The target is a DUF4304 domain-containing protein.

Target sequence: MPKPKLTPEVKLQADAIVARFNVEQLRGQSWAHYVTNYRGAHLYLGHQRGGRFWPICRLTYTGDMNRWEFAIYKYSDEAYDPDEWFFTGAEEVDGTIEGAMRAGLKAYPP

Starting antibody Fv, numbered sequentially along each chain: VH: DVQLVESGGGLVQPGGSRKLSCSASGFTLGLYNTHWVRQAPEKGLEWVAYIKDRSGRTYYADTVKGRFTISRDDPKNTLFLQMTSLRSEDTAMYYCVRVKVLSIFEPDYFWGQGTTLTVSS VL: DIVMTQATSSVPVTPGESVSISCRSSKSLVREFGYILLYWFLQRPGQSPQLLIYRLSDRASGVPDRFSGSGSGTAFTLTISRLEAEDVGVYYCMQLYDPPRTFGAGTKLELK

Here is the predicted structure of the unmutated complex.
Amino acid sequence: MPKPKLTPEVKLQADAIVARFNVEQLRGQSWAHYVTNYRGAHLYLGHQRGGRFWPICRLTYTGDMNRWEFAIYKYSDEAYDPDEWFFTGAEEVDGTIEGAMRAGLKAYPP
Amino acid sequence: DVQLVESGGGLVQPGGSRKLSCSASGFTLGLYNTHWVRQAPEKGLEWVAYIKDRSGRTYYADTVKGRFTISRDDPKNTLFLQMTSLRSEDTAMYYCVRVKVLSIFEPDYFWGQGTTLTVSS
Amino acid sequence: DIVMTQATSSVPVTPGESVSISCRSSKSLVREFGYILLYWFLQRPGQSPQLLIYRLSDRASGVPDRFSGSGSGTAFTLTISRLEAEDVGVYYCMQLYDPPRTFGAGTKLELK
């Protein structure tokens, strides 16, 4: 089967979701706002700090905006681990970008 | 208090076998990634093996693969390193290291005090 | 495996001086998005290793600001300004770019 593609339209939609979350859930905390980076079918969520990207999690597009695959970033291993579900905030992961952002805030409090 | 106490070292002949133990207290071992790291006087530090938290998946350095087995006894809160076909180059201080599954940007390492293995005729 | 090289095995030091320790990697440690996966550990006499610096230049909790890390993709430096007697021990660099984790052979700082 062909791999689902992160089209410009999907990226625009994802960026809008992240921007809305930042404004609504992280008001007054601009240093804790998420930034996005894209590569292949992956959306990388993290913070921009001191000119550097600080990763939080990676989402992988499946063709469905409500069924993103999730991988938490582990600083102890310097790697994304899609098989790691024992962390504070794992219960927030529900396939949505917003769920992943909530999980990230619990796993890595600002 | 969090503690990691290694034991089981000592003198062993080449070709022999030895089982190292690491007893954990103050936390549940199976909720962390745990590693064996060894330190030889002339070779410095070398990662040996680790066992992943709840899944228990294991990983080995090429230098010990096939000869060493890492394992965990969750009821006893104890990590093990079973070593066979020992060589003189396995002579080292062996550390048990706890690595937090997730840490706030900074890696969270906790090291035991080590146990010395000497492989000599 | 990535080879980490610390060419200097021992450096005699005097409290108050500034000291630099070098480390090189056989492969660039620059990860996508520009960060460098180079770590420094200190093992004081009779103690287990402790983390000093992670991701090239970030100090671990409780590490004084006289410790600083710098470098580029394959060449790295740990600098200790105004060295104190408690800073003696063996300094190891480590990479987390590719498994397995690998260390340099260590550089010992010892009082003259």

All structures and outcomes below are computed predictions, plausible but not confirmed by measurement.

## Candidate 1

VL L37→N ranks far worse than the starting design, which serves as the initial template. The CDR-L1 leucine lies against target E78, whereas the asparagine variant cannot be placed reliably on the target. Asparagine is similar in size but polar, so the loss of nonpolar packing beside the glutamate is a possible cause.

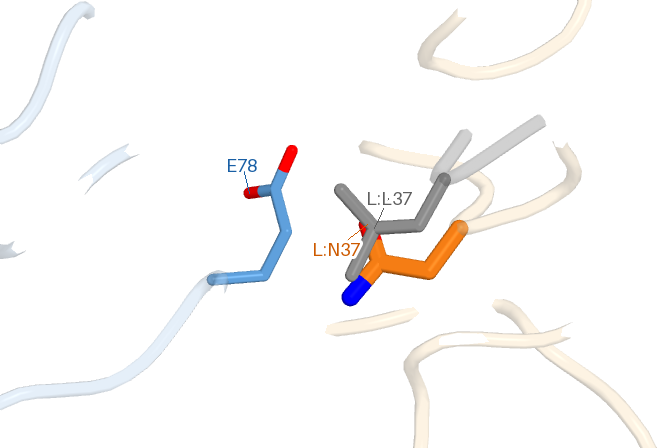
VL L37→N beside target E78, with the old side chain in gray, the new one in orange and the target in blue. Dashes in these pictures mark polar contacts in a single prediction; a bond that most other predictions lack is treated as absent in the text.

## Candidate 2

VL R55→S is predicted to impair binding severely. In the template, this CDR-L2 arginine forms a salt bridge with target E78, hydrogen bonds to target Y73 and rests against target W54 and Y75. It also makes a backbone hydrogen bond with target R52, despite their like charges. No dependable binding mode emerges with serine, which presumably lacks the reach and charge to serve this mixed acidic and aromatic patch.

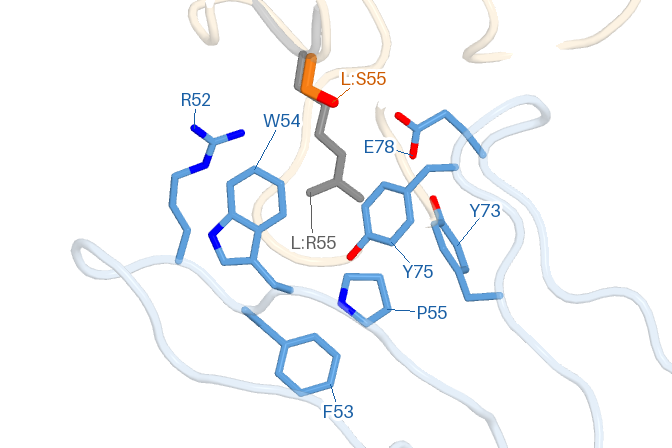
VL R55→S, overlaid on the template's pose, with target R52, W54, Y73, Y75 and E78.

## Candidate 3

Together, VH F105→Y and VL L96→I outperform the template in silico. The CDR-H3 tyrosine adds a hydroxyl while keeping phenylalanine's contacts with target W54, I56, Y75 and Y108. The CDR-L3 isoleucine, like leucine, lies against target D77 and E78.

Elsewhere, VH D108 gains a backbone hydrogen bond with target S76, VL Y35 meets target F53, and VH L102 exchanges target Y108 for E84. VL E32 loses its salt bridge to target R39. A subtle adjustment of fit may underlie the gain, but neither substitution can be credited alone. Both enter the template.

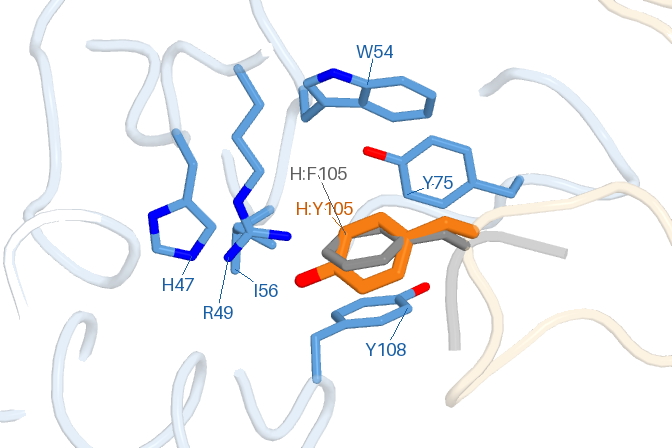
VH F105→Y among target H47, R49, W54, I56, Y75 and Y108.

## Candidate 4

VH R54→Y ranks about level with the template and is not retained. Both side chains contact target F86 from CDR-H2, suggesting that an aromatic ring can stand in for arginine here. VH L102 regains target Y108, while VL Y35 loses target F53.

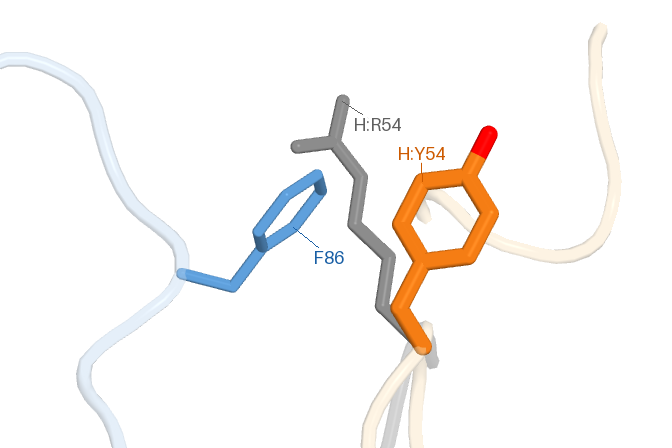
VH R54→Y next to target F86.

## Candidate 5

The combination of VL F33→Y and VL R101→K is computed to be strongly unfavorable. In CDR-L1, phenylalanine contacts target N37, Y44 and F53, of which tyrosine keeps only F53. In CDR-L3, arginine hydrogen bonds to the backbone of target S76 and forms a salt bridge with target D77, whereas lysine holds no stable contact.

The added hydroxyl may fit poorly, and lysine may fail to reproduce the hydrogen-bonding geometry of arginine's guanidinium group. The two effects cannot be separated, and neither substitution is kept.

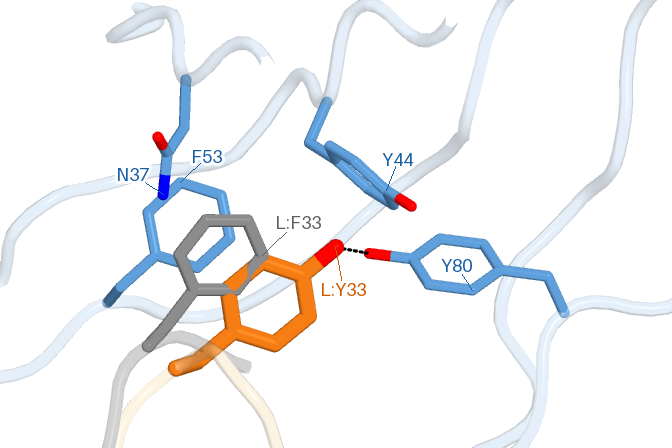
VL F33→Y with target N37, Y44, F53 and Y80.

## Candidate 6

VH P107→L is predicted to improve binding and joins the template. Its own contacts do not explain the result: proline only grazes target Y75, S76 and E78, and leucine only grazes Y75 and E78.

Other residues do change partners. VH N33 gains a hydrogen bond to target S76, while target D77 acquires a hydrogen bond from VH Y50 and a salt bridge with VH K52. That lysine also no longer sits close to the like-charged target K74. Against this, the salt bridge from VH R57 to target D83 and the backbone hydrogen bond from VH K100 to target S76 disappear. Releasing proline's backbone constraint may let CDR-H3 and its neighboring loops settle differently.

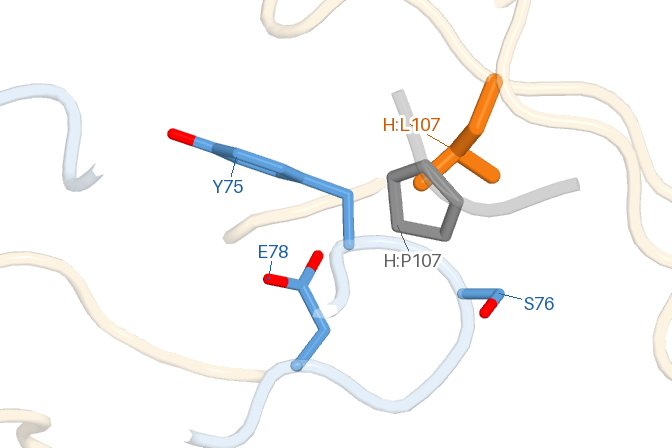
VH P107→L near target Y75, S76 and E78.

## Candidate 7

By the score, VL F33→L is greatly inferior to the updated template. Leucine still touches target N37, Y44 and F53, and VH R57 recovers its salt bridge to target D83, so the contact pattern does not account for the drop. One possibility is that a flat ring fits these aromatic neighbors more closely than a branched aliphatic group.

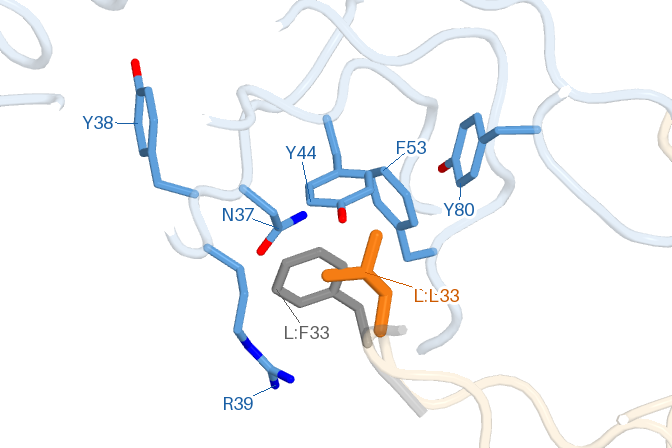
VL F33→L among target N37, Y38, R39, Y44, F53 and Y80.

## Candidate 8

VL R101→S underperforms in silico by a wide margin. The template arginine hydrogen bonds to the backbone of target S76, and with serine the arrangement of the complex becomes uncertain. Serine can also donate a hydrogen bond, but it is probably too short to span the same distance, and it removes a positive charge near target D77.

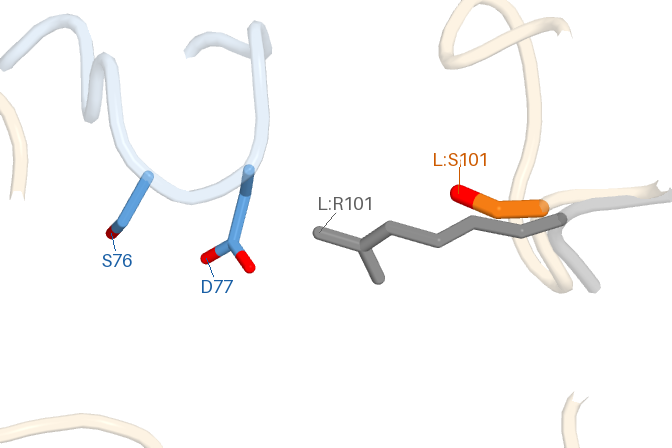
VL R101→S, superimposed on the template's pose, with target S76 and D77.

## Candidate 9

A large impairment of binding is predicted for VL E32→L. The CDR-L1 glutamate rests against target R39 and Y44, while the leucine variant yields no reliable orientation. Although the earlier salt bridge is absent from this template, an acidic side chain may still suit the surroundings of target R39 better than a hydrophobic one.

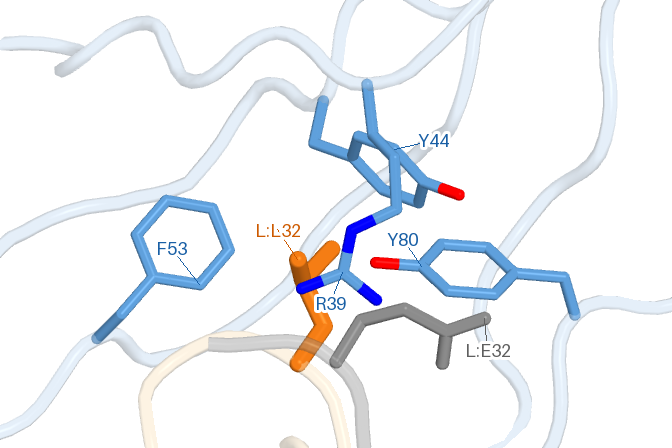
VL E32→L, overlaid on the template's pose, with target R39, Y44, F53 and Y80.

## Candidate 10

VL L37→Y ranks worse than the template. Tyrosine preserves the contact with target E78 and adds a hydrogen bond to target Y73. VL Y35 also gains packing and a hydrogen bond at target F53, and VL Y39 comes to lie against target E78. However, VL R31 loses its hydrogen bond to the backbone of that glutamate.

That loss, or the cost of accommodating a larger ring, may outweigh the additions. Taken with the asparagine result, this suggests a preference for a moderately sized nonpolar residue.

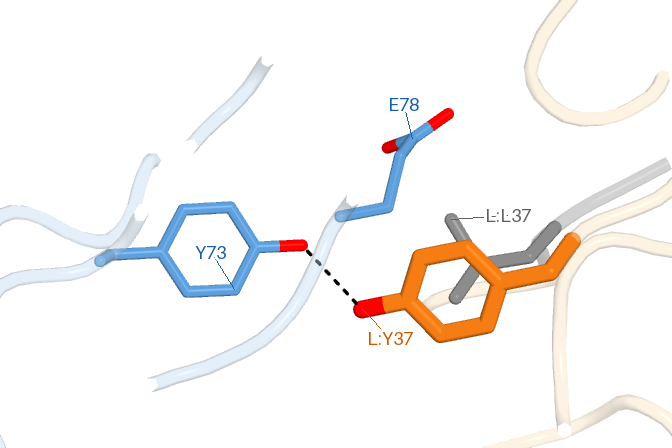
VL L37→Y beside target Y73 and E78.

## Candidate 11

VH V101→D is computed to be highly unfavorable. The CDR-H3 valine sits against target Y75 and S76, and the aspartate variant has no well-defined placement. The likely difficulty is that a carboxylate replaces a nonpolar contact, incurring a desolvation cost near the acidic target D77.

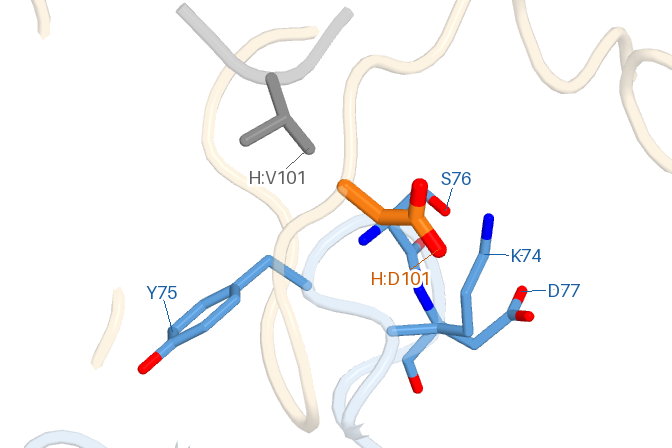
VH V101→D, superimposed on the template's pose, with target K74, Y75, S76 and D77.

## Candidate 12

With VH R54→I, predicted binding is essentially unchanged, and the template keeps arginine. Isoleucine maintains the contact with target F86. VL F33 additionally reaches target Y38 and R39, while VH Y50 loses its hydrogen bond to target D77. Because arginine, tyrosine and isoleucine fare alike, this position appears not to require a charge.

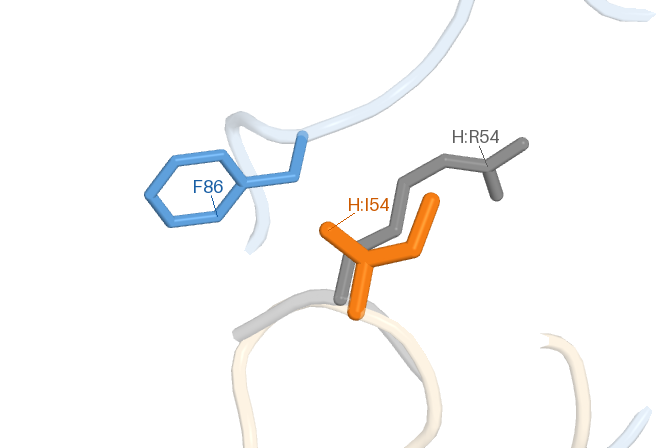
VH R54→I next to target F86.

## Candidate 13

VH V99→L is inferior by the score. Either residue contacts target S76 from CDR-H3, and the differences appear in the other chain: VL Y35 gains a hydrogen bond to the backbone of target F53, and VL E32 loses contact with target Y44. The longer side chain may shift the fit of the Fv, although the local contacts offer no clear explanation.

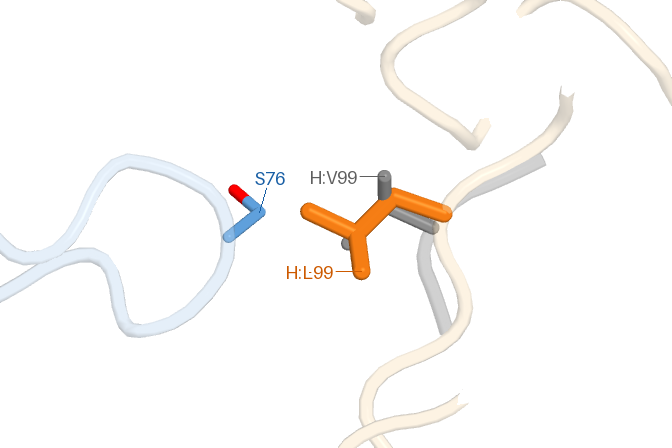
VH V99→L beside target S76.

## Candidate 14

VL Y35→N is computed to be favorable and is carried into the template. Tyrosine lies against target P55, whereas asparagine hydrogen bonds to target R52 and contacts target W54. Within the same CDR-L1 loop, VL R31 now meets target Y73, and VL F33 extends to target Y38 and R39. VL R55 gives up its packing against target E78 but keeps the salt bridge.

The compact amide plausibly supplies a polar partner for the target arginine while letting the loop seat more closely.

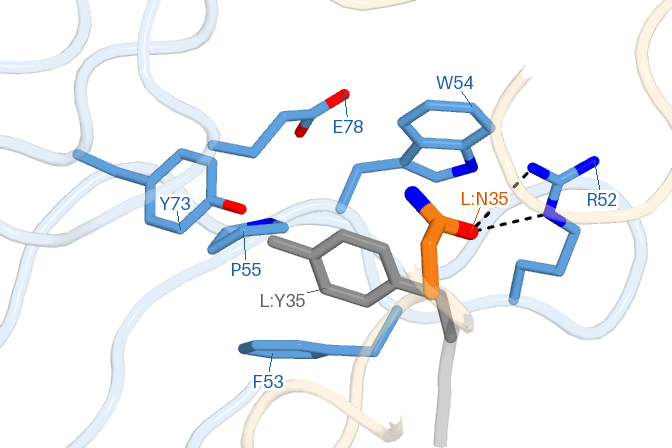
VL Y35→N with target R52, F53, W54, P55, Y73 and E78.

## Candidate 15

VL G34→P ranks far worse than the new template. Glycine only brushes target F53, and proline has no persistent target contact. Nearby, VL N35 loses both target R52 and W54, and VL R31 loses target Y73, although VL R55 again lies against target E78. Glycine probably permits a CDR-L1 backbone shape that the proline ring cannot adopt.

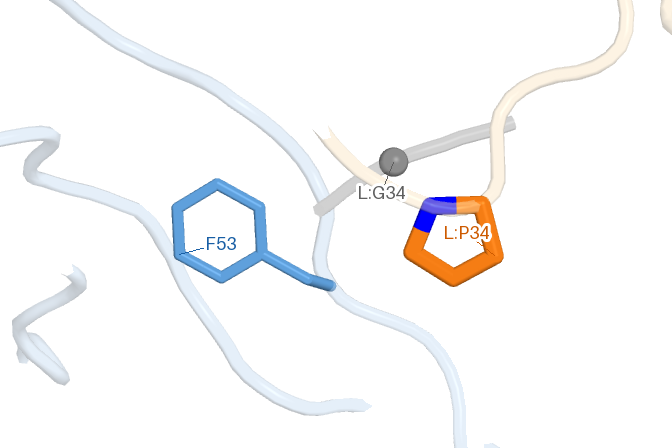
VL G34→P near target F53.

## Candidate 16

VL N35→I underperforms the template in silico. Isoleucine retains the contact with target W54 and adds target P55, but its side chain cannot hydrogen bond to target R52. Since tyrosine also lacks that bond and ranks below asparagine, the polar interaction seems more valuable here than added hydrophobic surface.

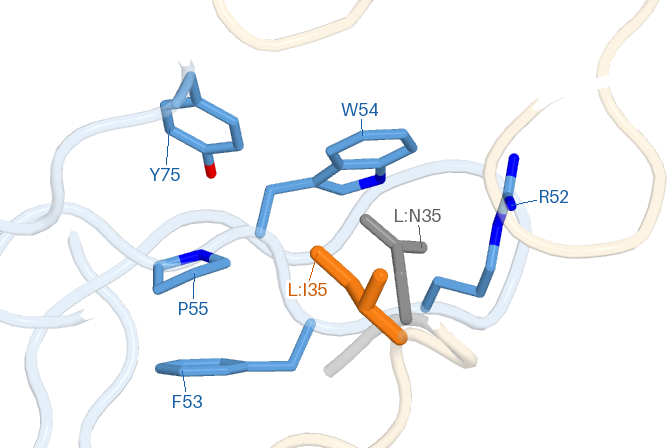
VL N35→I among target R52, F53, W54, P55 and Y75.

## Candidate 17

Introduced together, VH I104→V and VL F33→P are predicted to impair binding greatly. The CDR-H3 isoleucine contacts target Y75 and Y108, but the shorter valine reaches only Y75. Phenylalanine spans target N37, Y38, R39, Y44 and F53, whereas proline merely skims N37 and F53.

VL E32 trades target Y44 for contact with target F53 and a hydrogen bond to target Y80, and VL Y39 gains packing against target E78. VL R31 loses target Y73, and VL N35 loses its hydrogen bond to target R52. Removal of the aromatic ring is a likely contributor, given the result for VL F33→L, but the effect of the valine is not isolated. Neither substitution is retained.

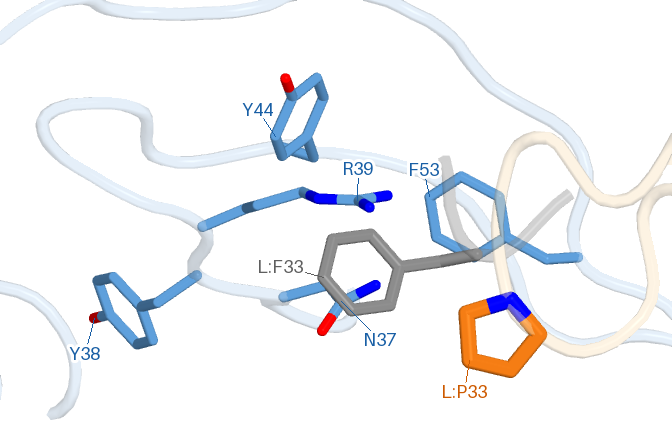
VL F33→P with target N37, Y38, R39, Y44 and F53.

## Final design and target preferences

The best design overall is candidate 14, which carries VH F105→Y, VH P107→L, VL Y35→N and VL L96→I. It ranks far better than the starting Fv, and its interface is predicted with confidence.

Final sequence: VH: DVQLVESGGGLVQPGGSRKLSCSASGFTLGLYNTHWVRQAPEKGLEWVAYIKDRSGRTYYADTVKGRFTISRDDPKNTLFLQMTSLRSEDTAMYYCVRVKVLSIYELDYFWGQGTTLTVSS VL: DIVMTQATSSVPVTPGESVSISCRSSKSLVREFGNILLYWFLQRPGQSPQLLIYRLSDRASGVPDRFSGSGSGTAFTLTISRLEAEDVGVYYCMQIYDPPRTFGAGTKLELK

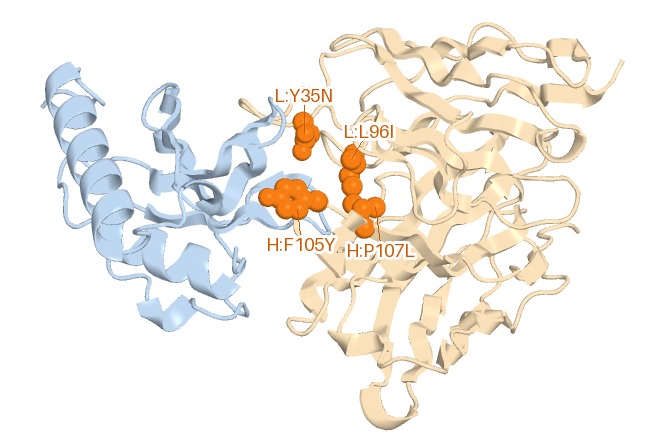
The final complex, with the target in pale blue, the binder in pale orange and side chains that differ from the start as orange spheres.

The predictions favor a binder that surrounds target Y75 to E78 with long basic side chains and closely fitted nonpolar ones. Arginine is preferred at VL 55, where it pairs with target E78, and at VL 101, where it reaches the backbone of target S76. Valines at VH 99 and 101 and leucine at VL 37 provide the favored packing, accompanied by VL I96. Leucine is preferred to proline at VH 107, probably for indirect reasons. In the final model, VH N33, Y50, K52 and R57 add polar contacts across target S76, D77, D81 and E84, although these binder positions are untested.

At the patch around target Y44 and F53, the predictions favor phenylalanine at VL 33, flanked by glutamate at VL 32 and glycine at VL 34, with asparagine at VL 35 to hydrogen bond to target R52. Further along the modelled interface, VH I104 covers target Y75 and Y108, and VH Y105 lies against target R49 and W54. VH 54 tolerates each side chain tried.

The changes to avoid, according to the predictions, are shortening the arginines at VL 55 and 101, replacing the ring at VL 33, placing proline at VL 34, and putting aliphatic residues at VL 32 or 35. Also disfavored are asparagine at VL 37, aspartate at VH 101, and extra bulk at VH 99 or VL 37, even where it brings new contacts.